Side-chain preferences of an antibody Fv modelled against a Vibrionaceae reactive intermediate/imine deaminase

The target was a reactive intermediate/imine deaminase from Vibrionaceae, or possibly one domain of it: MKVDVVFADSAPKAVGCYCHMAVIGNTGYISGQLPLDPISMKIEGETAKEQAIQSLNNLQAILNENGLSKESVAKTVIYLKYISDFSEVNEIYSSFFGSHTPARSCFSVQALPMNALVEIEAIVAI

The starting design was an antibody Fv: VH: QITLKESGPTLVKPTQTLTLTCTVSGFSDTDYAVHWIRQPPGKALEWLGVIDWDDEKAYNAAFMSRLTITKDNSKNQVVLTMNNMDPVDTATYYCARLKRRKSDPDYWGQGTLVTVSS VL: DIQMTQSPSSLSASVGDRVTITCKASQDYLYFYAWYQQKPGKAPKLLIYDNDILETGVPDRFSGSGYGTDFTFTISSLQPEDIATYFCQQRLLSIYTFGQGTKLEIK

A model of the two together, with the target as the first chain:
Amino acid sequence: MKVDVVFADSAPKAVGCYCHMAVIGNTGYISGQLPLDPISMKIEGETAKEQAIQSLNNLQAILNENGLSKESVAKTVIYLKYISDFSEVNEIYSSFFGSHTPARSCFSVQALPMNALVEIEAIVAI
Amino acid sequence: QITLKESGPTLVKPTQTLTLTCTVSGFSDTDYAVHWIRQPPGKALEWLGVIDWDDEKAYNAAFMSRLTITKDNSKNQVVLTMNNMDPVDTATYYCARLKRRKSDPDYWGQGTLVTVSS
Amino acid sequence: DIQMTQSPSSLSASVGDRVTITCKASQDYLYFYAWYQQKPGKAPKLLIYDNDILETGVPDRFSGSGYGTDFTFTISSLQPEDIATYFCQQRLLSIYTFGQGTKLEIK
């Protein structure tokens, strides 16, 4: 089974050796979305709450360009710099998905690229 | 104190290119963005585009085919260029700093009316 | 394309009335909203940013609320000096959109 790679023009540019989404069969693997502004390529937001908004909007851009919706998301992983930010990030996450409840992992890490406070990846049904 | 002032022609003929200059004074020169917004007489505000100090740009899709925003850091100037002007482009043109975060100012120039007629 | 609708386009109310203006977006992103007041011959003045935060020096009779695609601007008790046109501004990623405006008059 071959892996197809997909890029999205309205999400932050994929710099380096990765794509926005890799597809095998009916499953898409969306690269972790740093809270980058897609034009400036800088971290957007001073707080984890603000950064989560940007990461989720970057995810939405990838969904839209591939004809997918939030309901296509089967699983997410939320990476936090500080676990104490969970409550605020969860508020935004819940507002983003509404009544849809993907499988989810959330945990803190030692560091994220570009000193981000949050990164969000997703696995989607095609 | 930050100030923005629009300058350029007040009358342009149809099909001509409009060039407007925004002169920025004050400081915080490296981490701010300058927006262009216009307002046709009696009508709504229309966001045209933005340039930050790192030369990153974004444009309103409705105008991007004929719109260019550039900057000259040595003169603290941001330049709007709009090709193929039409009478419907008659508007007051503003340059502004728009608030994006708590620490950002929101400050608008006085605006300059540009009339497009033969 | 992202589209936004501000309503009503005009509004007439009495001093002391509660005034409400709405903006709706067509796509289901997480937006940042601001609200501007514009008086004739003047540049717009920011009142509310980040959906519900009052700009410094703005009276607390002005407020904003909403998330997702539905946003509301409220004047709790209309004052004579509030005669103006009001604009919502939506930001999504690096793109800004202004609403069509609401002209507010006092009876």

Binder residues are marked HC (heavy chain) or LC (light chain) and numbered sequentially along each chain, while unmarked residues belong to the target. All structures and binding outcomes were predicted by computer, and none was measured.

The modelled site combined a helical face with a neighboring stretch of loop and strand. The helices offered hydrophobic side chains (I53, L56, I92 and F96) among polar and charged ones (K49, E50, Q54, N57, Q60 and K70). The stretch from D37 to T47 held the nonpolar P38 and I39, the basic K42 and the acidic E44 and E46. The starting Fv, which served as the first working design, could not be placed on the target with confidence.

1. LC Y29M, in CDR-L1, was disfavored by the calculation relative to the starting design. The edit exchanged a rigid aromatic ring for a flexible thioether chain. Neither design had a reliable pose, so the result could not be traced to particular contacts.

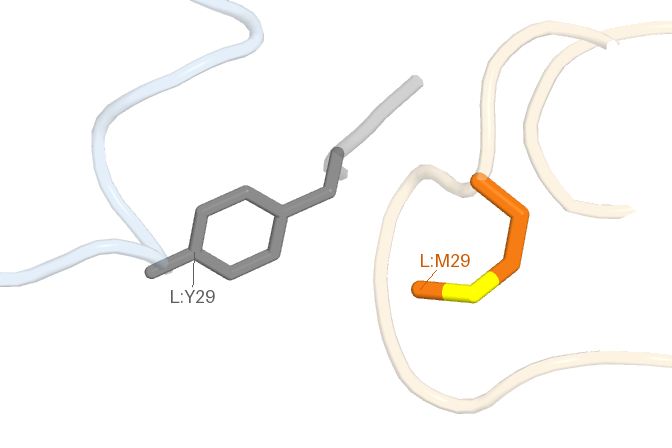
LC Y29M is shown with the old binder laid onto the new pose, the old side chain gray and the new one orange; target residues, blue in close-ups, were too distant to draw. The close-ups each come from a single predicted structure, whose polar contacts are dashed; a bond that most other predictions lack is treated as absent in the text.

2. The calculation also disfavored HC R100S, in CDR-H3. Serine removed both the positive charge and the reach of arginine, which might matter near an acidic surface, but both poses were too uncertain to show a lost partner. HC R100 was retained.

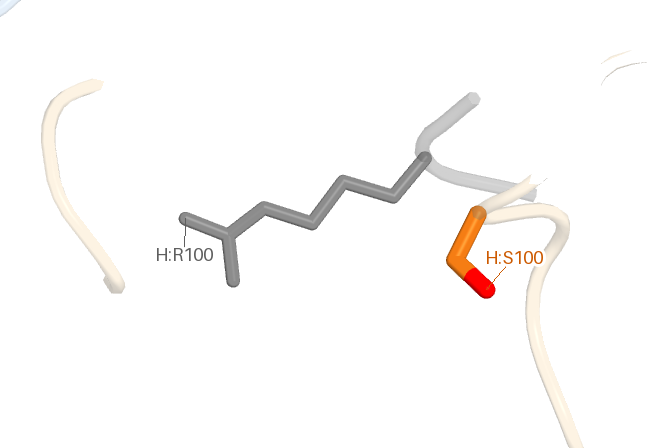
HC R100S is shown with the old binder laid onto the new pose and no target residue near enough to draw.

3. A variant combining HC R101N with LC Y29I was disfavored against the starting design. It lost a positive charge from CDR-H3 and an aromatic ring from CDR-L1. With no dependable pose, and neither edit tested alone, the cost could not be divided between them.

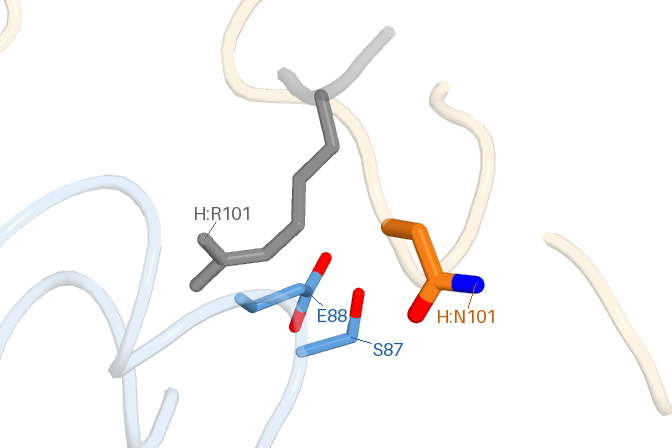
HC R101N is shown near target S87 and E88, with the old binder laid onto the new pose.

4. Made together, LC D28S and LC Y29N were likewise disfavored. Small, neutral polar residues replaced an adjacent carboxylate and aromatic ring in CDR-L1. The placement of the Fv remained unresolved and offered no structural explanation.

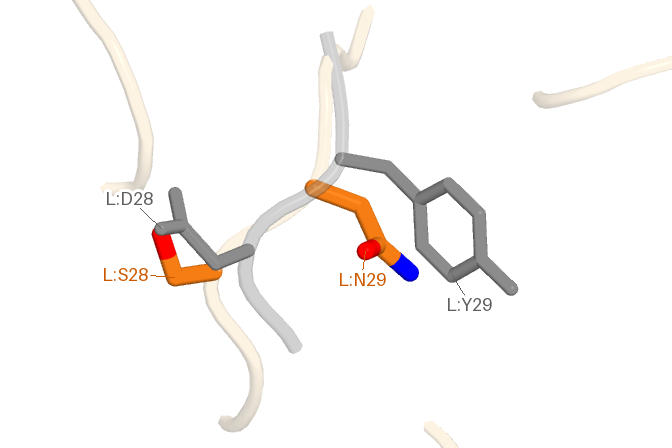
LC D28S and LC Y29N are shown with the old binder laid onto the new pose and no target residue within drawing range.

5. LC Y29D was disfavored by the calculation, and the tyrosine stayed. Aspartate is short, charged and costly to remove from water, so it would be a poor substitute wherever a ring was needed for packing. Without a trustworthy pose, this was only a chemical inference.

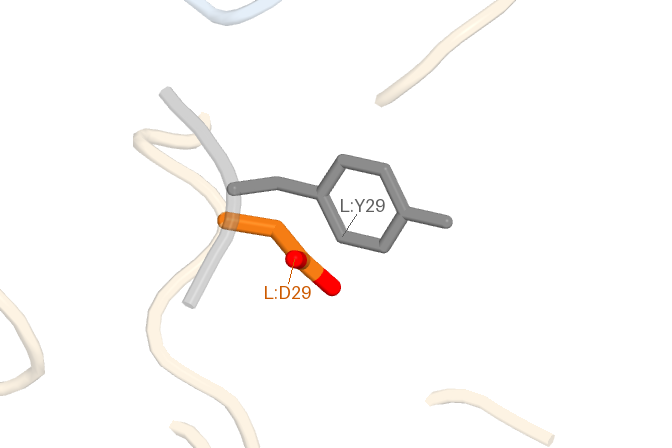
LC Y29D is shown with the old binder laid onto the new pose; no target residue lay close enough to appear.

6. The calculation disfavored LC Y29E as well, leaving the starting sequence as the working design. Glutamate carried the same charge as aspartate on a longer chain, and the pose was again uncertain. Extra reach apparently did not make an acid suitable at this position.

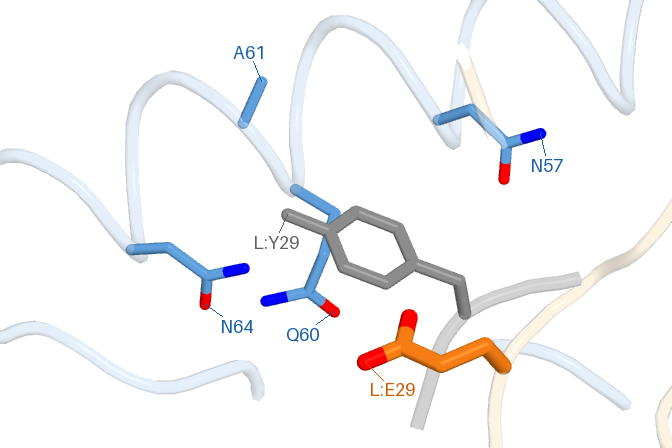
LC Y29E is shown with target N57, Q60, A61 and N64.

7. LC Y29F was favored by the calculation and became the working design. Whereas the tyrosine design had no reliable placement, this variant adopted a confident pose in which LC F29 lay against N57, Q60 and A61 on a target helix. Phenylalanine differs from tyrosine only in lacking the hydroxyl. A plausible reading was that a flat ring suited this helical surface, while the hydroxyl added bulk or a desolvation cost without compensation.

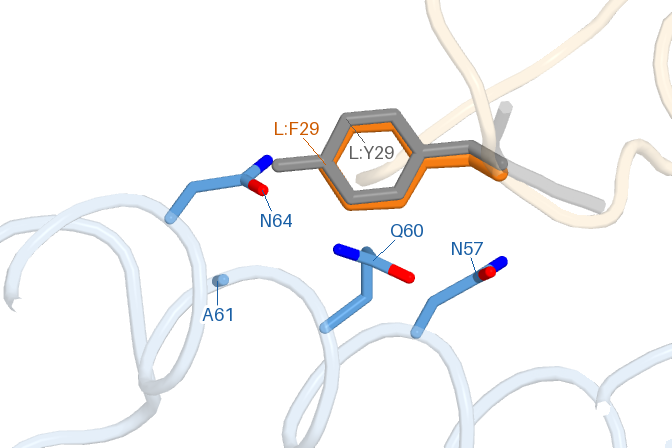
LC Y29F is shown beside target N57, Q60, A61 and N64.

8. Against the new working design, LC L30Y was disfavored. The CDR-L1 leucine had nestled against I53, L56, S95 and F96, while its backbone formed a hydrogen bond with N57. With tyrosine, the pose was no longer confident. This largely hydrophobic patch probably accommodated a compact aliphatic side chain more readily than a longer ring with a polar tip.

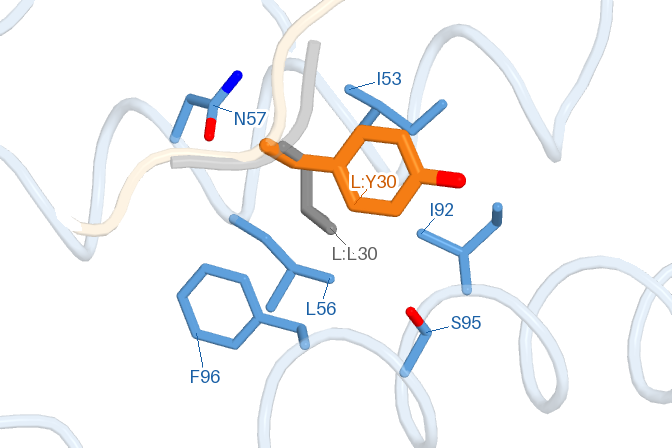
LC L30Y is shown among target I53, L56, N57, I92, S95 and F96.

9. HC S103N, in CDR-H3, was disfavored by the calculation and was not kept. The serine had only grazed E46, yet the asparagine variant could not be placed reliably. So marginal a contact did not explain the result, although the larger side chain may have altered the shape of the binder loop.

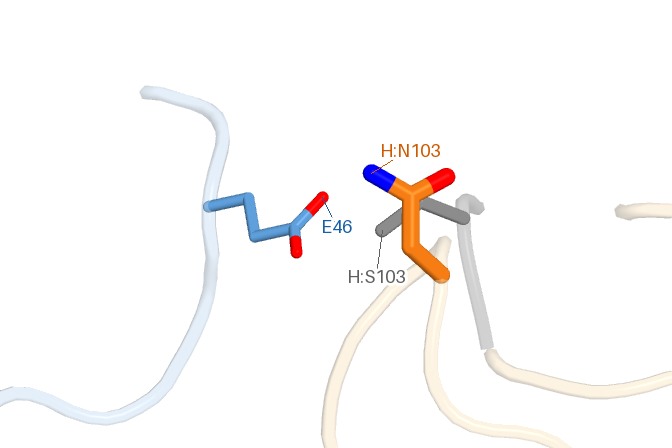
HC S103N is shown next to target E46.

10. The calculation strongly disfavored LC F29V. Phenylalanine had covered N57, Q60 and A61, whereas valine left the pose uncertain. Valine is also nonpolar, but it is short and branches close to the backbone. Hydrophobicity alone therefore seemed insufficient, in agreement with the earlier methionine variant.

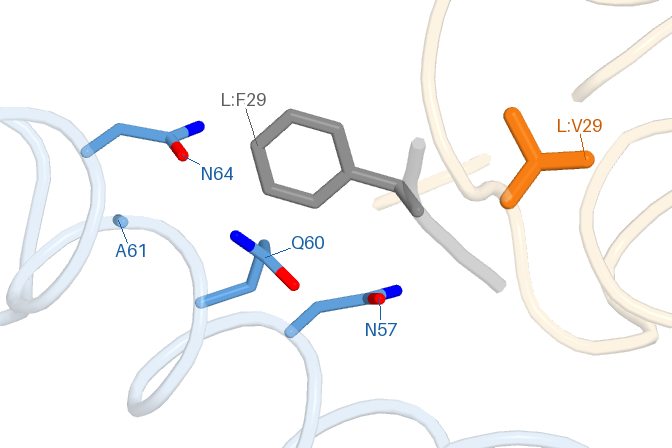
LC F29V is shown with target N57, Q60, A61 and N64, the variant laid onto the earlier design's pose.

11. Pairing LC F29T with LC D52E gave another strongly disfavored variant. In the working design, LC F29 rested on the target helix and LC D52, in CDR-L2, formed a salt bridge with K49; the variant had no dependable pose. Threonine resembles valine in shape, so loss of the ring could have been enough to account for the outcome. The effect of lengthening the acid was not isolated, and both edits were discarded.

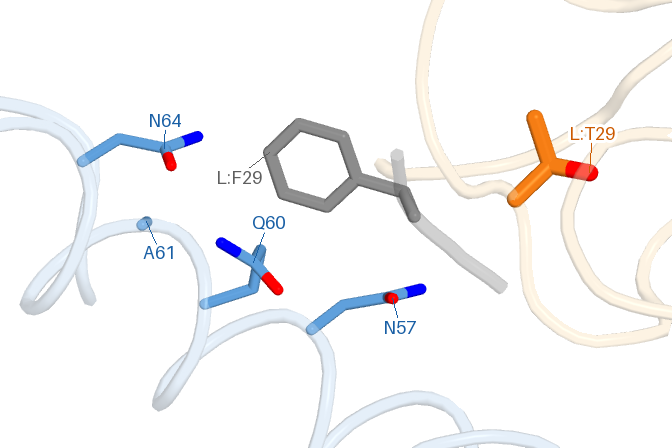
LC F29T is shown with target N57, Q60, A61 and N64, the variant superimposed on the earlier design's pose.

12. LC L92T and LC L93N, both in CDR-L3, were together strongly favored by the calculation and were carried forward. LC L92 had packed against N57, which the smaller threonine only brushed. LC N93 preserved the contact that leucine had made with P38 and added a hydrogen bond to Q54. Elsewhere, HC D52 gained a salt bridge with K42, LC S94 a backbone hydrogen bond to D37, and LC I95 packing against I39, while LC F29 lost contact with A61. The more polar pair may have let the Fv settle against the target's loop and strand, but neither edit could be credited alone.

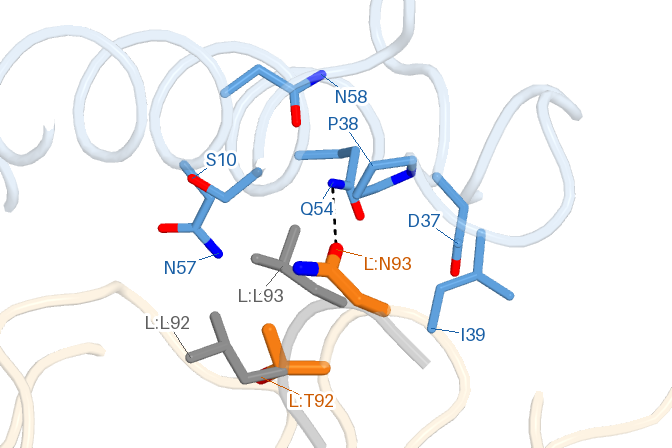
LC L92T and LC L93N are shown with target S10, D37, P38, I39, Q54, N57 and N58.

13. LC T92Y was disfavored relative to this working design, so threonine remained. Tyrosine restored packing against N57, with which threonine had made only glancing contact, and the contacts thus did not account for the outcome. Both tyrosine and the original leucine belonged to less favored designs, which was consistent with a preference for a small residue here.

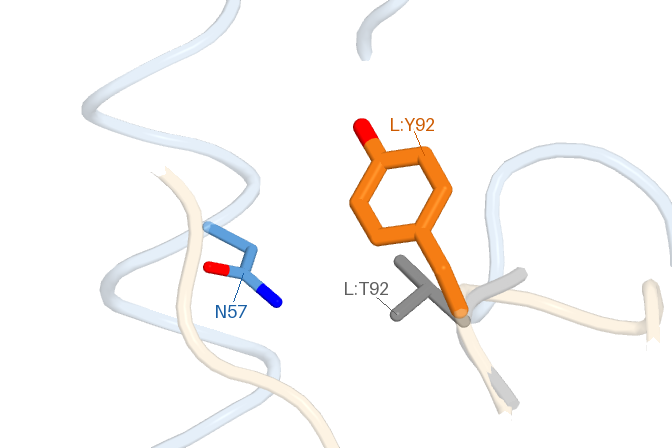
LC T92Y is shown beside target N57.

14. The calculation favored HC E56I, in CDR-H2, and the edit entered the working design. Glutamate had lain at the fringe of S40 and K42 without forming a salt bridge, whereas isoleucine packed against S40. A nonpolar side chain probably made better use of this position than an unpaired carboxylate, particularly as HC D52 already supplied a countercharge for K42.

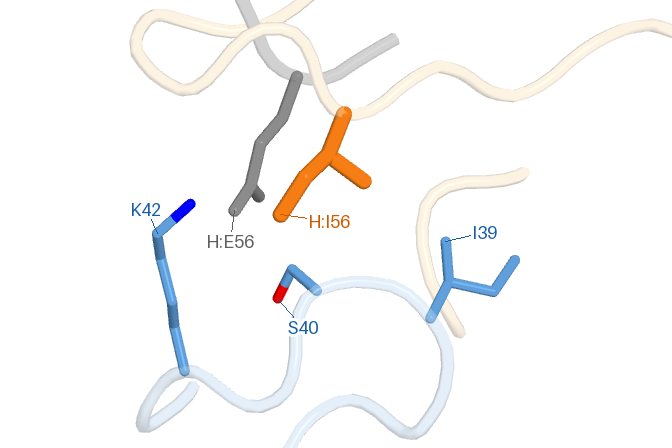
HC E56I is shown with target I39, S40 and K42.

15. LC L30W was strongly disfavored by the calculation, and leucine was retained. Tryptophan kept the backbone hydrogen bond to N57 and the packing against I53 and F96, but it lost L56 while reaching I92 and S95. The bulky indole may have spread across the patch without seating as leucine did. Taken with the tyrosine variant, this suggested that shape mattered more than size at this position.

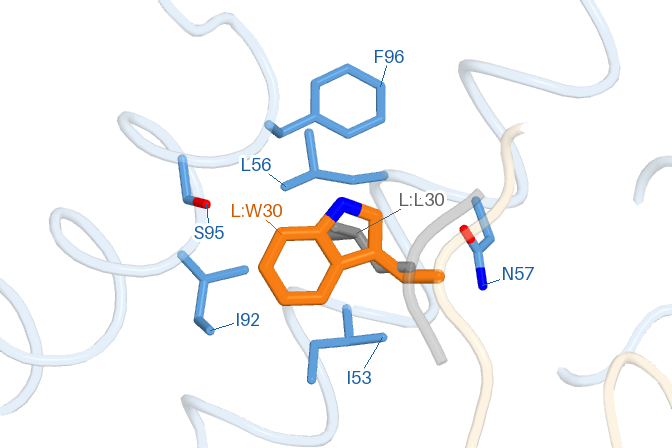
LC L30W is shown among target I53, L56, N57, I92, S95 and F96.

The best design overall was variant 14, which carried HC E56I, LC Y29F, LC L92T and LC L93N. It was strongly favored over the start and had a confidently predicted interface.

Its sequence was: VH: QITLKESGPTLVKPTQTLTLTCTVSGFSDTDYAVHWIRQPPGKALEWLGVIDWDDIKAYNAAFMSRLTITKDNSKNQVVLTMNNMDPVDTATYYCARLKRRKSDPDYWGQGTLVTVSS VL: DIQMTQSPSSLSASVGDRVTITCKASQDFLYFYAWYQQKPGKAPKLLIYDNDILETGVPDRFSGSGYGTDFTFTISSLQPEDIATYFCQQRTNSIYTFGQGTKLEIK

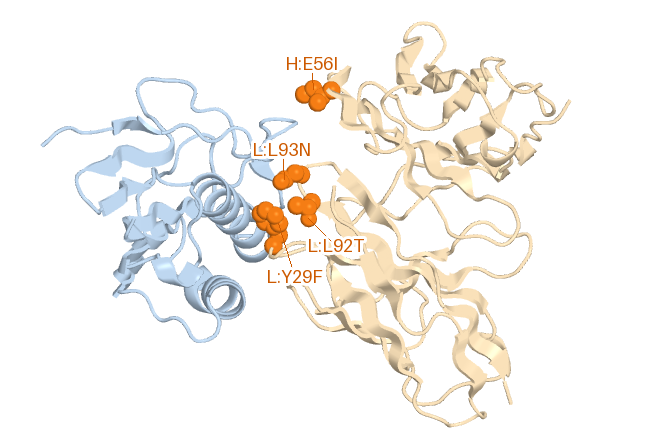
The whole final complex is shown with the target pale blue, the binder pale orange and the side chains that differ from the start as orange spheres.

On the target's helical face, the predictions favored an aromatic residue next to an aliphatic one in CDR-L1. LC F29 laid a ring without a hydroxyl against N57 and Q60, and LC L30 fitted against I53, L56 and F96 while its backbone hydrogen-bonded to N57. In CDR-L3 they favored the small polar pair LC T92 and LC N93, with the asparagine hydrogen-bonded to Q54 and the neighboring LC S94 and LC I95 engaging the target loop at D37 and I39. Beside S40, the nonpolar HC I56 was preferred to glutamate.

Complementary charges supported the modelled interface: HC D52 and HC D54 paired with K42, HC R100 and LC R91 with E44, and LC D28 with K70. HC W53, LC F32 and the framework residue LC Y67 added aromatic packing. Of these, only HC R100 was edited alone, so the roles of the others rested mainly on the model, as did a possible repulsion between LC D50 and target E50.

The predictions argued against aliphatic, polar or acidic replacements for LC F29, large rings in place of LC L30 or LC T92, serine in place of HC R100, and asparagine in place of HC S103. Overall, they favored side chains that matched the local shape and polarity of the target over those that merely touched more of it.